# Fitting a minibinder to an archaeal MobA-like protein

A methionine sits in a short stretch of helix on this target, a MobA-like NTP transferase domain-containing protein from Archaea, just before the chain turns through a loop into a strand. That region was the site for this series of 73-residue minibinders. Both the structures and the effect of each change came from comparing computed models, and nothing was measured.

Target sequence: MNQEQKALETEHRAWLMVKGCSAVVLAAGASVRLGQPKALVPVADTTLVGLAVRRLIAAGCSPVYVVTRQSLQFEVMLQCEGATVVVNKDPEQGRTGTLQQGLMAAMGDTGRLPRRLIIAPVDRPGWDVTHVRQLLSQSTTSTLSCNGKPGHPLILHSPDVETVLAAAPETPLRDLIAPAYVEVNAPHLSLNIDTQEDLTLLASIDFEVQF

Starting binder: MTVEEKVQKVVDYLAERDPDLGQFVKELLEEYFRRSSAGPEDKAARARSLIREAVFEDGFIPDAELIRLIEAI

In silico complex, binder last:
């Protein structure tokens, strides 16, 4: 293949990659109160992190980045077929720092900062593929809402993407963005896996019906 | 050669140049093969993907020989 053909193929692949919306799964949390890594909590035939990746791919997100901590890298890589696993070396800085690592990985892959991005915390599994598709239809930074209460995932749009990237990594995300609410029917949107009681509730929910 | 034997060639190549990365990749792929019921083509594709991701995350700069060994899986 000559140099001109290789350049054209590279350009076409880059253009095709840009058409999909990138997604970042936030999976670097310390999990202190739960006593086990939240990302690896079993659900159905997978884990919370595996479920998030599967759903985002099914919703049409590409590429999908999972940002985790070094101690989880091995198992998260095994759980997350179809995603790129990124290690945040400073996970104690908080979610903004973790998100920034995902943005930098996306920028490294494509040569440009994404103009929009889905953000899915691993500990909030109470959504499905159709909810992400509704976020993907939004033209501004938006988050899912049920009964007037906001949840996740959210979609980040420029210039909020640039604002998040430029912020101090310790600055809470809520101080950087003000999402519009997308009201959806998601009875478990408020589920946040943090305690043993949350695991009991999680076990009672049949996520496989939603696919 | 089997997918596992081709993977071992990659592991040996990495271990000579970066022993810690070589060991990580060896353990990762051994665990994947232990868990997987996939056919040979799917195993090969997944193995290539796992190796590329481990190499990328480590910051190891692959040379042409490593790339060829990975592609041969």
């Amino acid at each position: 293949m000559n140099q001109e053909q290789k350049a054209l193929e590279t350009e076409h692949r880059a253009w095709l990659m840009v058409k999909g919306c990138s997604a970042v799964v936030l999976a670097a949390g310390a999990s202190v109160r739960l006593g086990q890594p939240k990302a690896l909590v079993p659900v159905a035939d997978t884990t919370l992190v595996g479920l998030a990746v599967r759903r985002l791919i099914a919703a049409g997100c590409s590429p999908v980045y999972v940002v985790t901590r070094q101690s989880l890298q091995f198992e998260v890589m095994l759980q997350c077929e179809g995603a790129t696993v990124v290690v945040n070396k400073d996970p104690e800085q908080g979610r903004t720092g973790t998100l920034q690592q995902g943005l930098m990985a996306a920028m490294g892959d494509t040569g440009r900062l994404p103009r929009r991005l889905i953000i899915a915390p691993v500990d909030r599994p109470g959504w499905d593929v159709t909810h992400v598709r509704q976020l993907l239809s939004q033209s501004t930074t938006s988050t899912l809402s049920c009964n007037g209460k906001p949840g996740h995932p959210l979609i980040l749009h420029s210039p909020d993407v640039e604002t998040v990237l430029a912020a101090a990594p310790e600055t809470p995300l809520r101080d950087l963005i003000a999402p519009a609410y997308v009201e959806v029917n998601a009875p478990h949107l408020s589920l946040n896996i943090d305690t043993q009681e949350d695991l009991t509730l999680l076990a009672s929910i049949d996520f496989e019906v939603q696919f | 050669m089997t997918v596992e034997e081709k993977v071992q060639k990659v592991v040996d190549y990495l271990a000579e140049r970066d022993p810690d990365l070589g060991q990580f990749v060896k353990e990762l792929l051994e665990e994947y093969f232990r868990r997987s019921s996939a056919g040979p083509e799917d195993k090969a594709a997944r193995a290539r993907s796992l190796i590329r991701e481990a190499v990328f995350e480590d910051g190891f700069i692959p040379d042409a020989e490593l790339i060829r060994l990975i592609e041969a899986i």

## Trial 1: E53Q

The predicted effect of E53Q on affinity was strongly beneficial, and it was kept. With Glu53 in helix 3, the starting binder could not be placed reliably on the target. Gln53 hydrogen-bonded to the target backbone at Ala83 and Val85, probably because an amide can donate hydrogen bonds to backbone carbonyls while a carboxylate cannot.

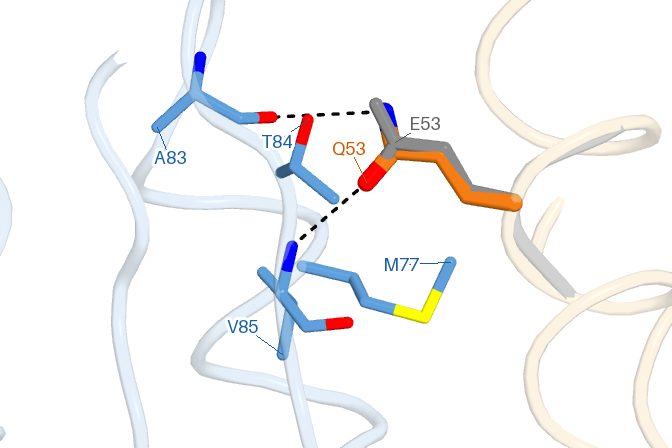
E53Q, with the old binder laid onto the new pose, the old side chain gray, the new one orange, and target Met77, Ala83, Thr84 and Val85 blue. The close-ups each come from a single predicted structure, whose polar contacts are dashed; the description keeps to bonds found in a majority of the models.

## Trial 2: E71L

For the E71L variant, computed binding strength shrank, so the binder kept Glu71. Neither side chain at this helix 4 position touched the target consistently, and the contacts do not explain the loss.

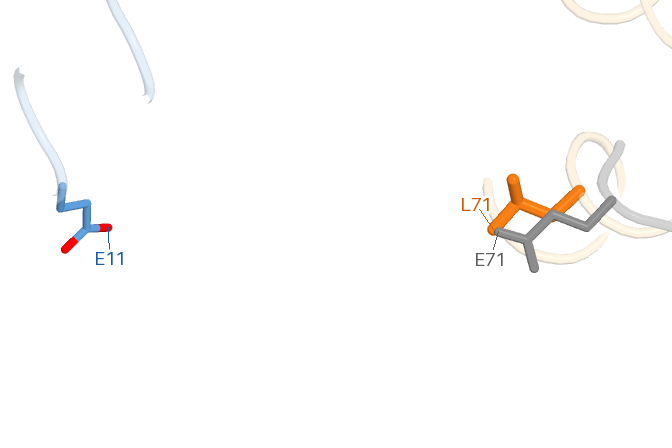
E71L, shown with target Glu11.

## Trial 3: D42R

Taken on its own, D42R appeared to favor binding in the model, and it joined E53Q in the best design so far. Asp42, in binder helix 3, had no regular partner on the target. The longer, positively charged Arg42 formed a salt bridge with Glu81 in the target's loop.

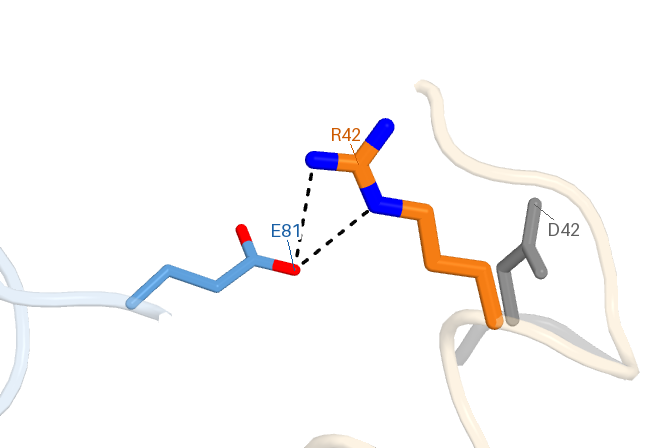
D42R, shown with target Glu81.

## Trial 4: R46I

The R46I change seemed to hurt predicted binding badly and was dropped. Arg46, in binder helix 3, had hydrogen-bonded to the backbone of target Met77 and rested against target Glu81. Isoleucine is shorter and has no side-chain donor, which may be why the variant had no dependable placement.

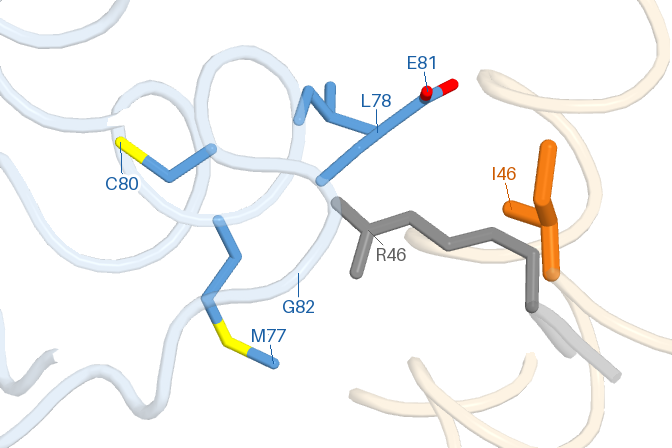
R46I, with target Met77, Leu78, Cys80, Glu81 and Gly82.

## Trial 5: E27Q

The modelled grip of the E27Q variant neither tightened nor loosened appreciably, so Glu27 stayed in binder helix 2. Both side chains lay against target Phe74, suggesting that this contact did not depend on charge.

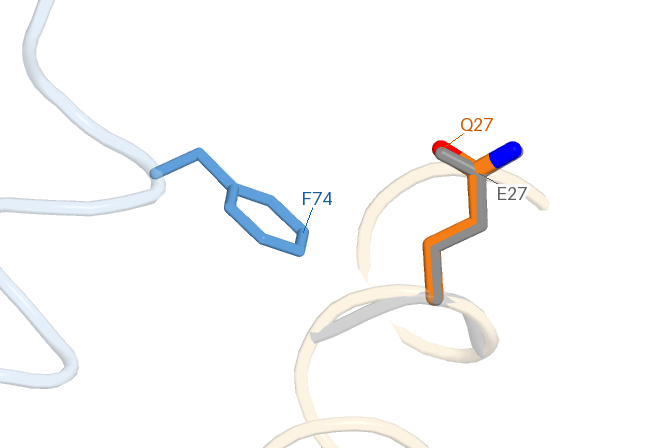
E27Q and target Phe74, with the old binder laid onto the new pose.

## Trial 6: R35T

The expected effect of R35T on affinity was strongly detrimental, and it was set aside. Arg35, in binder helix 2, had formed a salt bridge with target Glu75. Short, neutral Thr35 made no lasting contact, so the missing charge pair was the likely cause.

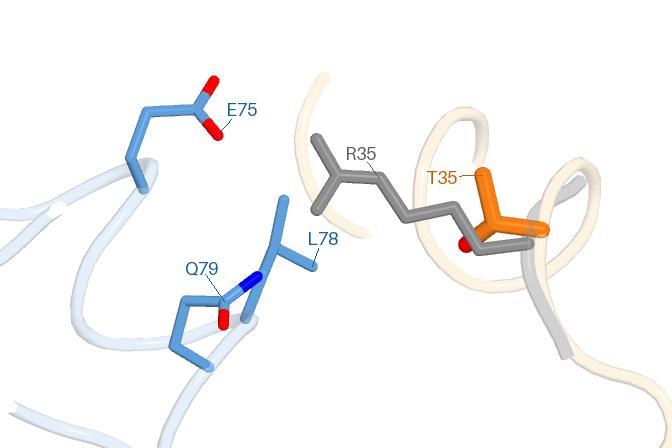
R35T, with target Glu75, Leu78 and Gln79.

## Trial 7: Q53V

For the Q53V variant, predicted binding weakened, and the binder kept Gln53. Val53 packed against target Met77, Thr84 and Val85 but gave up the backbone hydrogen bonds to Ala83 and Val85. Binder Arg46 gained a hydrogen bond to the backbone of target Leu78, and binder Phe56 met target Thr84 and Asp109. These additions apparently could not replace the amide.

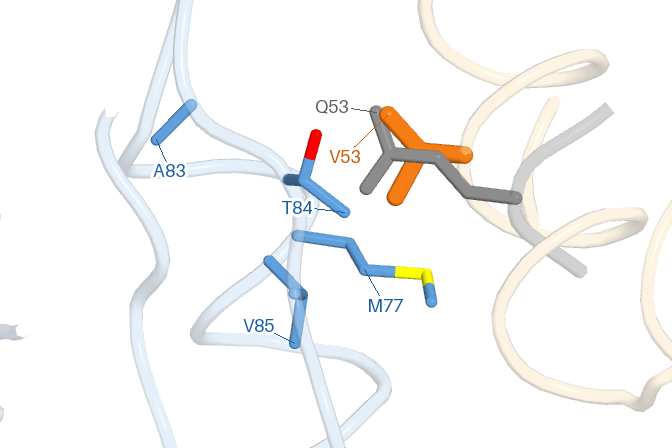
Q53V, with target Met77, Ala83, Thr84 and Val85.

## Trial 8: L50E

By itself, L50E appeared to disfavor binding strongly in the model and was discarded. Leu50, in binder helix 3, had sat against target Met77, whereas Glu50 left the binder's position uncertain. Pressing a charge against a nonpolar side chain was probably too costly.

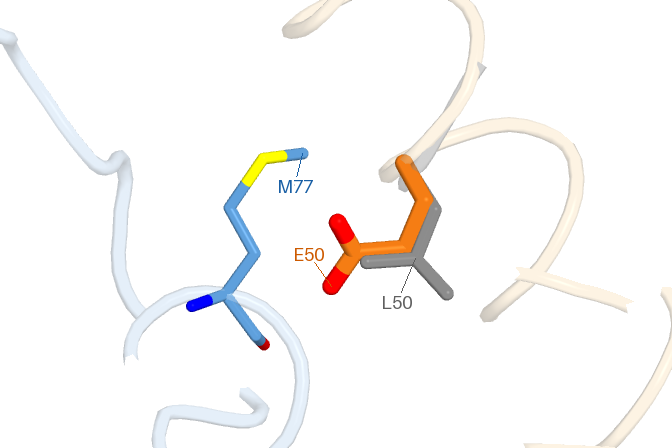
L50E and target Met77, with the variant laid onto the earlier design's pose.

## Trial 9: F24K

The F24K change was predicted to hurt a great deal and was not kept. Phe24, in binder helix 2, had covered target Gln73, Phe74 and Met77, while Lys24 touched only Phe74. Binder Glu27 and Glu31 also lost target Phe74, and binder Leu28 lost target Met77, although binder Tyr32 picked up target Leu78. The ring may have helped seat the whole helix.

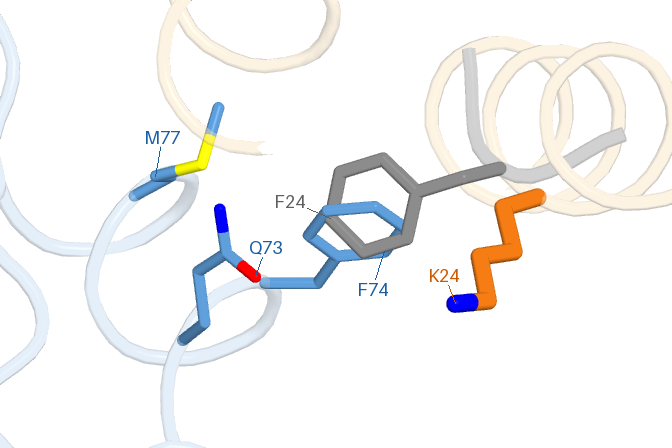
F24K, with target Gln73, Phe74 and Met77.

## Trial 10: E27Y

The computed grip of the E27Y variant was about that of the best design so far, which stayed unchanged. Binder Tyr27 leaned on target Phe74 as Glu27 had, and the aromatic ring brought no evident advantage.

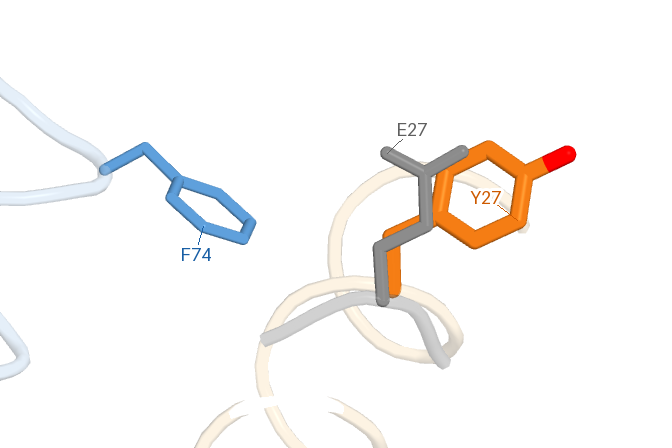
E27Y, shown with target Phe74.

## Trial 11: R35W

The modelled effect of R35W on affinity was severely detrimental, so the binder retained Arg35. Trp35 lost the salt bridge to target Glu75 and found no stable contact in its place. With both threonine and tryptophan faring poorly, positive charge probably mattered more here than bulk.

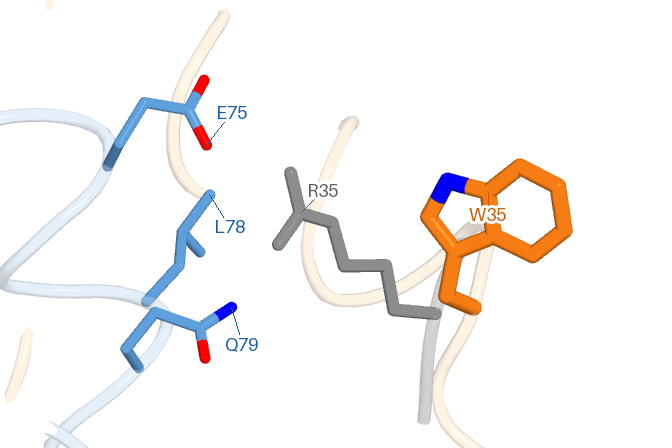
R35W, with target Glu75, Leu78 and Gln79.

## Trial 12: Q53I

For the Q53I variant, expected binding strength fell, and the change was dropped. Binder Ile53 touched target Met77 and Val85 but lacked glutamine's hydrogen bonds to the Ala83 and Val85 backbone. As with valine, nonpolar packing seemed a poor substitute.

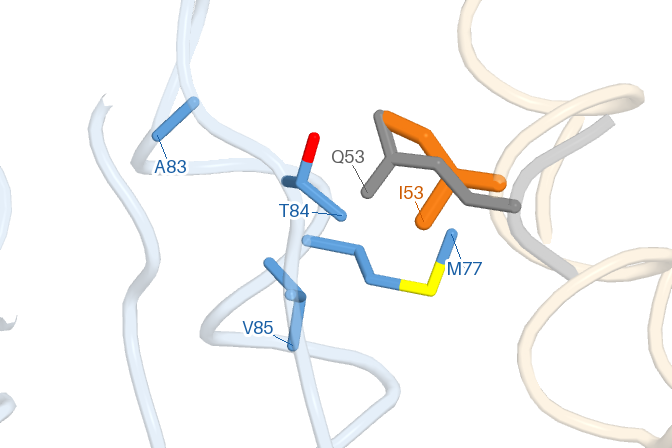
Q53I, with target Met77, Ala83, Thr84 and Val85.

## Trial 13: F24A

Taken alone, F24A was predicted to disfavor binding strongly, so binder Phe24 remained. Ala24 reached target Phe74 but no longer Gln73 or Met77. Binder Glu27, Leu28 and Glu31 lost the same contacts as with lysine, and binder Tyr32 again met target Leu78. The shared pattern pointed to the missing ring more than to lysine's charge.

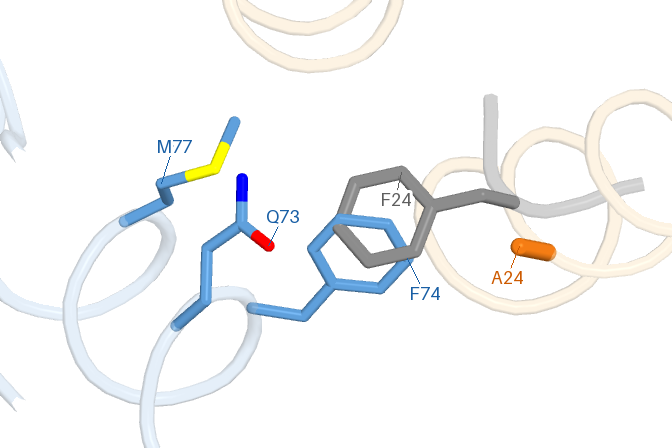
F24A, with target Gln73, Phe74 and Met77.

## Trial 14: E57N

The E57N change seemed to help predicted binding greatly and was carried forward. Glu57, in binder helix 3, had rested on target Val86 and Val87 and hydrogen-bonded to the Val87 backbone. Asn57 preserved those contacts and added hydrogen bonds to target Gln73 and the Val85 backbone. An amide both donates and accepts, which likely suited the strand's alternating NH and carbonyl groups.

Elsewhere, binder Arg35 gained contact with target Leu78, while binder Gln53 settled against target Met77 and released its bond to the Ala83 backbone.

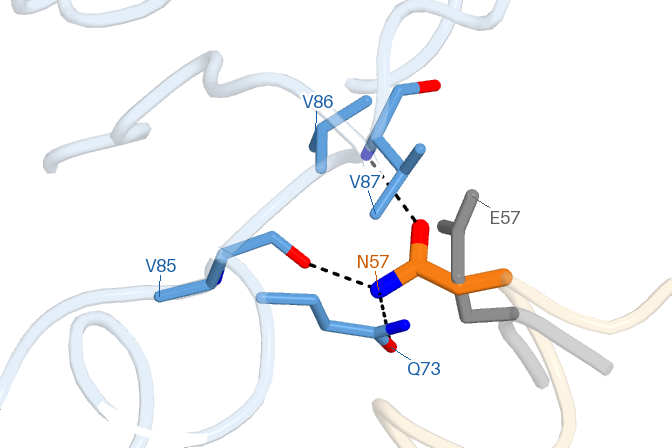
E57N, with target Gln73, Val85, Val86 and Val87.

## Trial 15: F24V

The predicted grip of the F24V variant loosened, and the change was not kept. Binder Val24 held on to target Phe74 but not Gln73 or Met77. Binder Leu28 lost target Met77, binder Glu31 lost target Phe74, and binder Asn57 lost its hydrogen bond to target Gln73, while binder Tyr32 gained target Leu78. Valine is nonpolar but was presumably too small to stand in for the ring.

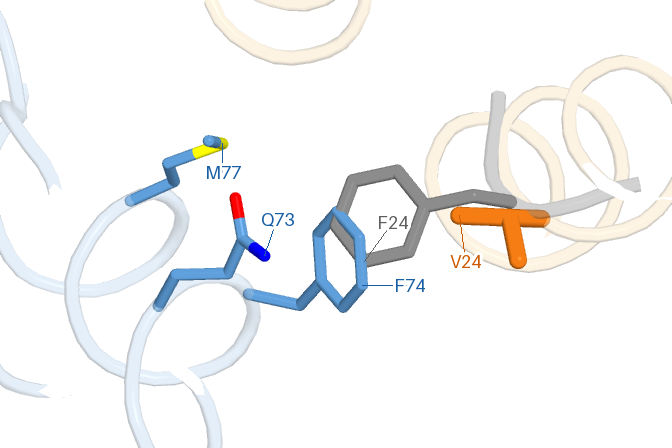
F24V, with target Gln73, Phe74 and Met77.

## The best design and what the target wants

The best design overall was D42R+E53Q+E57N, with a confidently modelled interface and far better predicted binding than the start.

Final binder: MTVEEKVQKVVDYLAERDPDLGQFVKELLEEYFRRSSAGPERKAARARSLIRQAVFNDGFIPDAELIRLIEAI

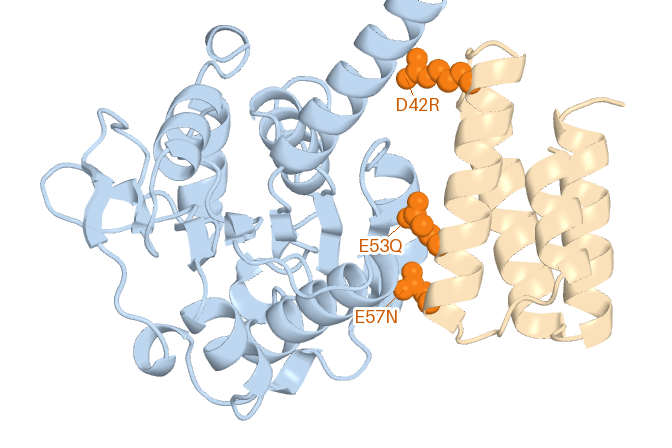
The whole final complex, with the target pale blue, the binder pale orange, and side chains that differ from the start as orange spheres.

The predictions favored a nonpolar center over target Phe74, Met77 and Leu78, built from binder Phe24, Leu28 and Leu50, with Glu31 alongside. Position 24 did best with its aromatic ring and position 50 with leucine rather than a charge. Positions 28 and 31 were never varied, and position 27 tolerated glutamate, glutamine or tyrosine.

Along the target's strand, the models preferred amides at binder positions 53 and 57, hydrogen-bonding to the backbone of target Val85 and Val87. They also favored arginines at binder positions 35 and 42, paired with target Glu75 and Glu81 respectively, and at 46, reaching the backbone of target Met77.

By these predictions, a binder should avoid lysine or small residues at 24, glutamate at 50, 53 or 57, valine or isoleucine at 53, and the loss of Arg35 or Arg46. Leucine at 71 was also disfavored, for reasons the contacts did not reveal.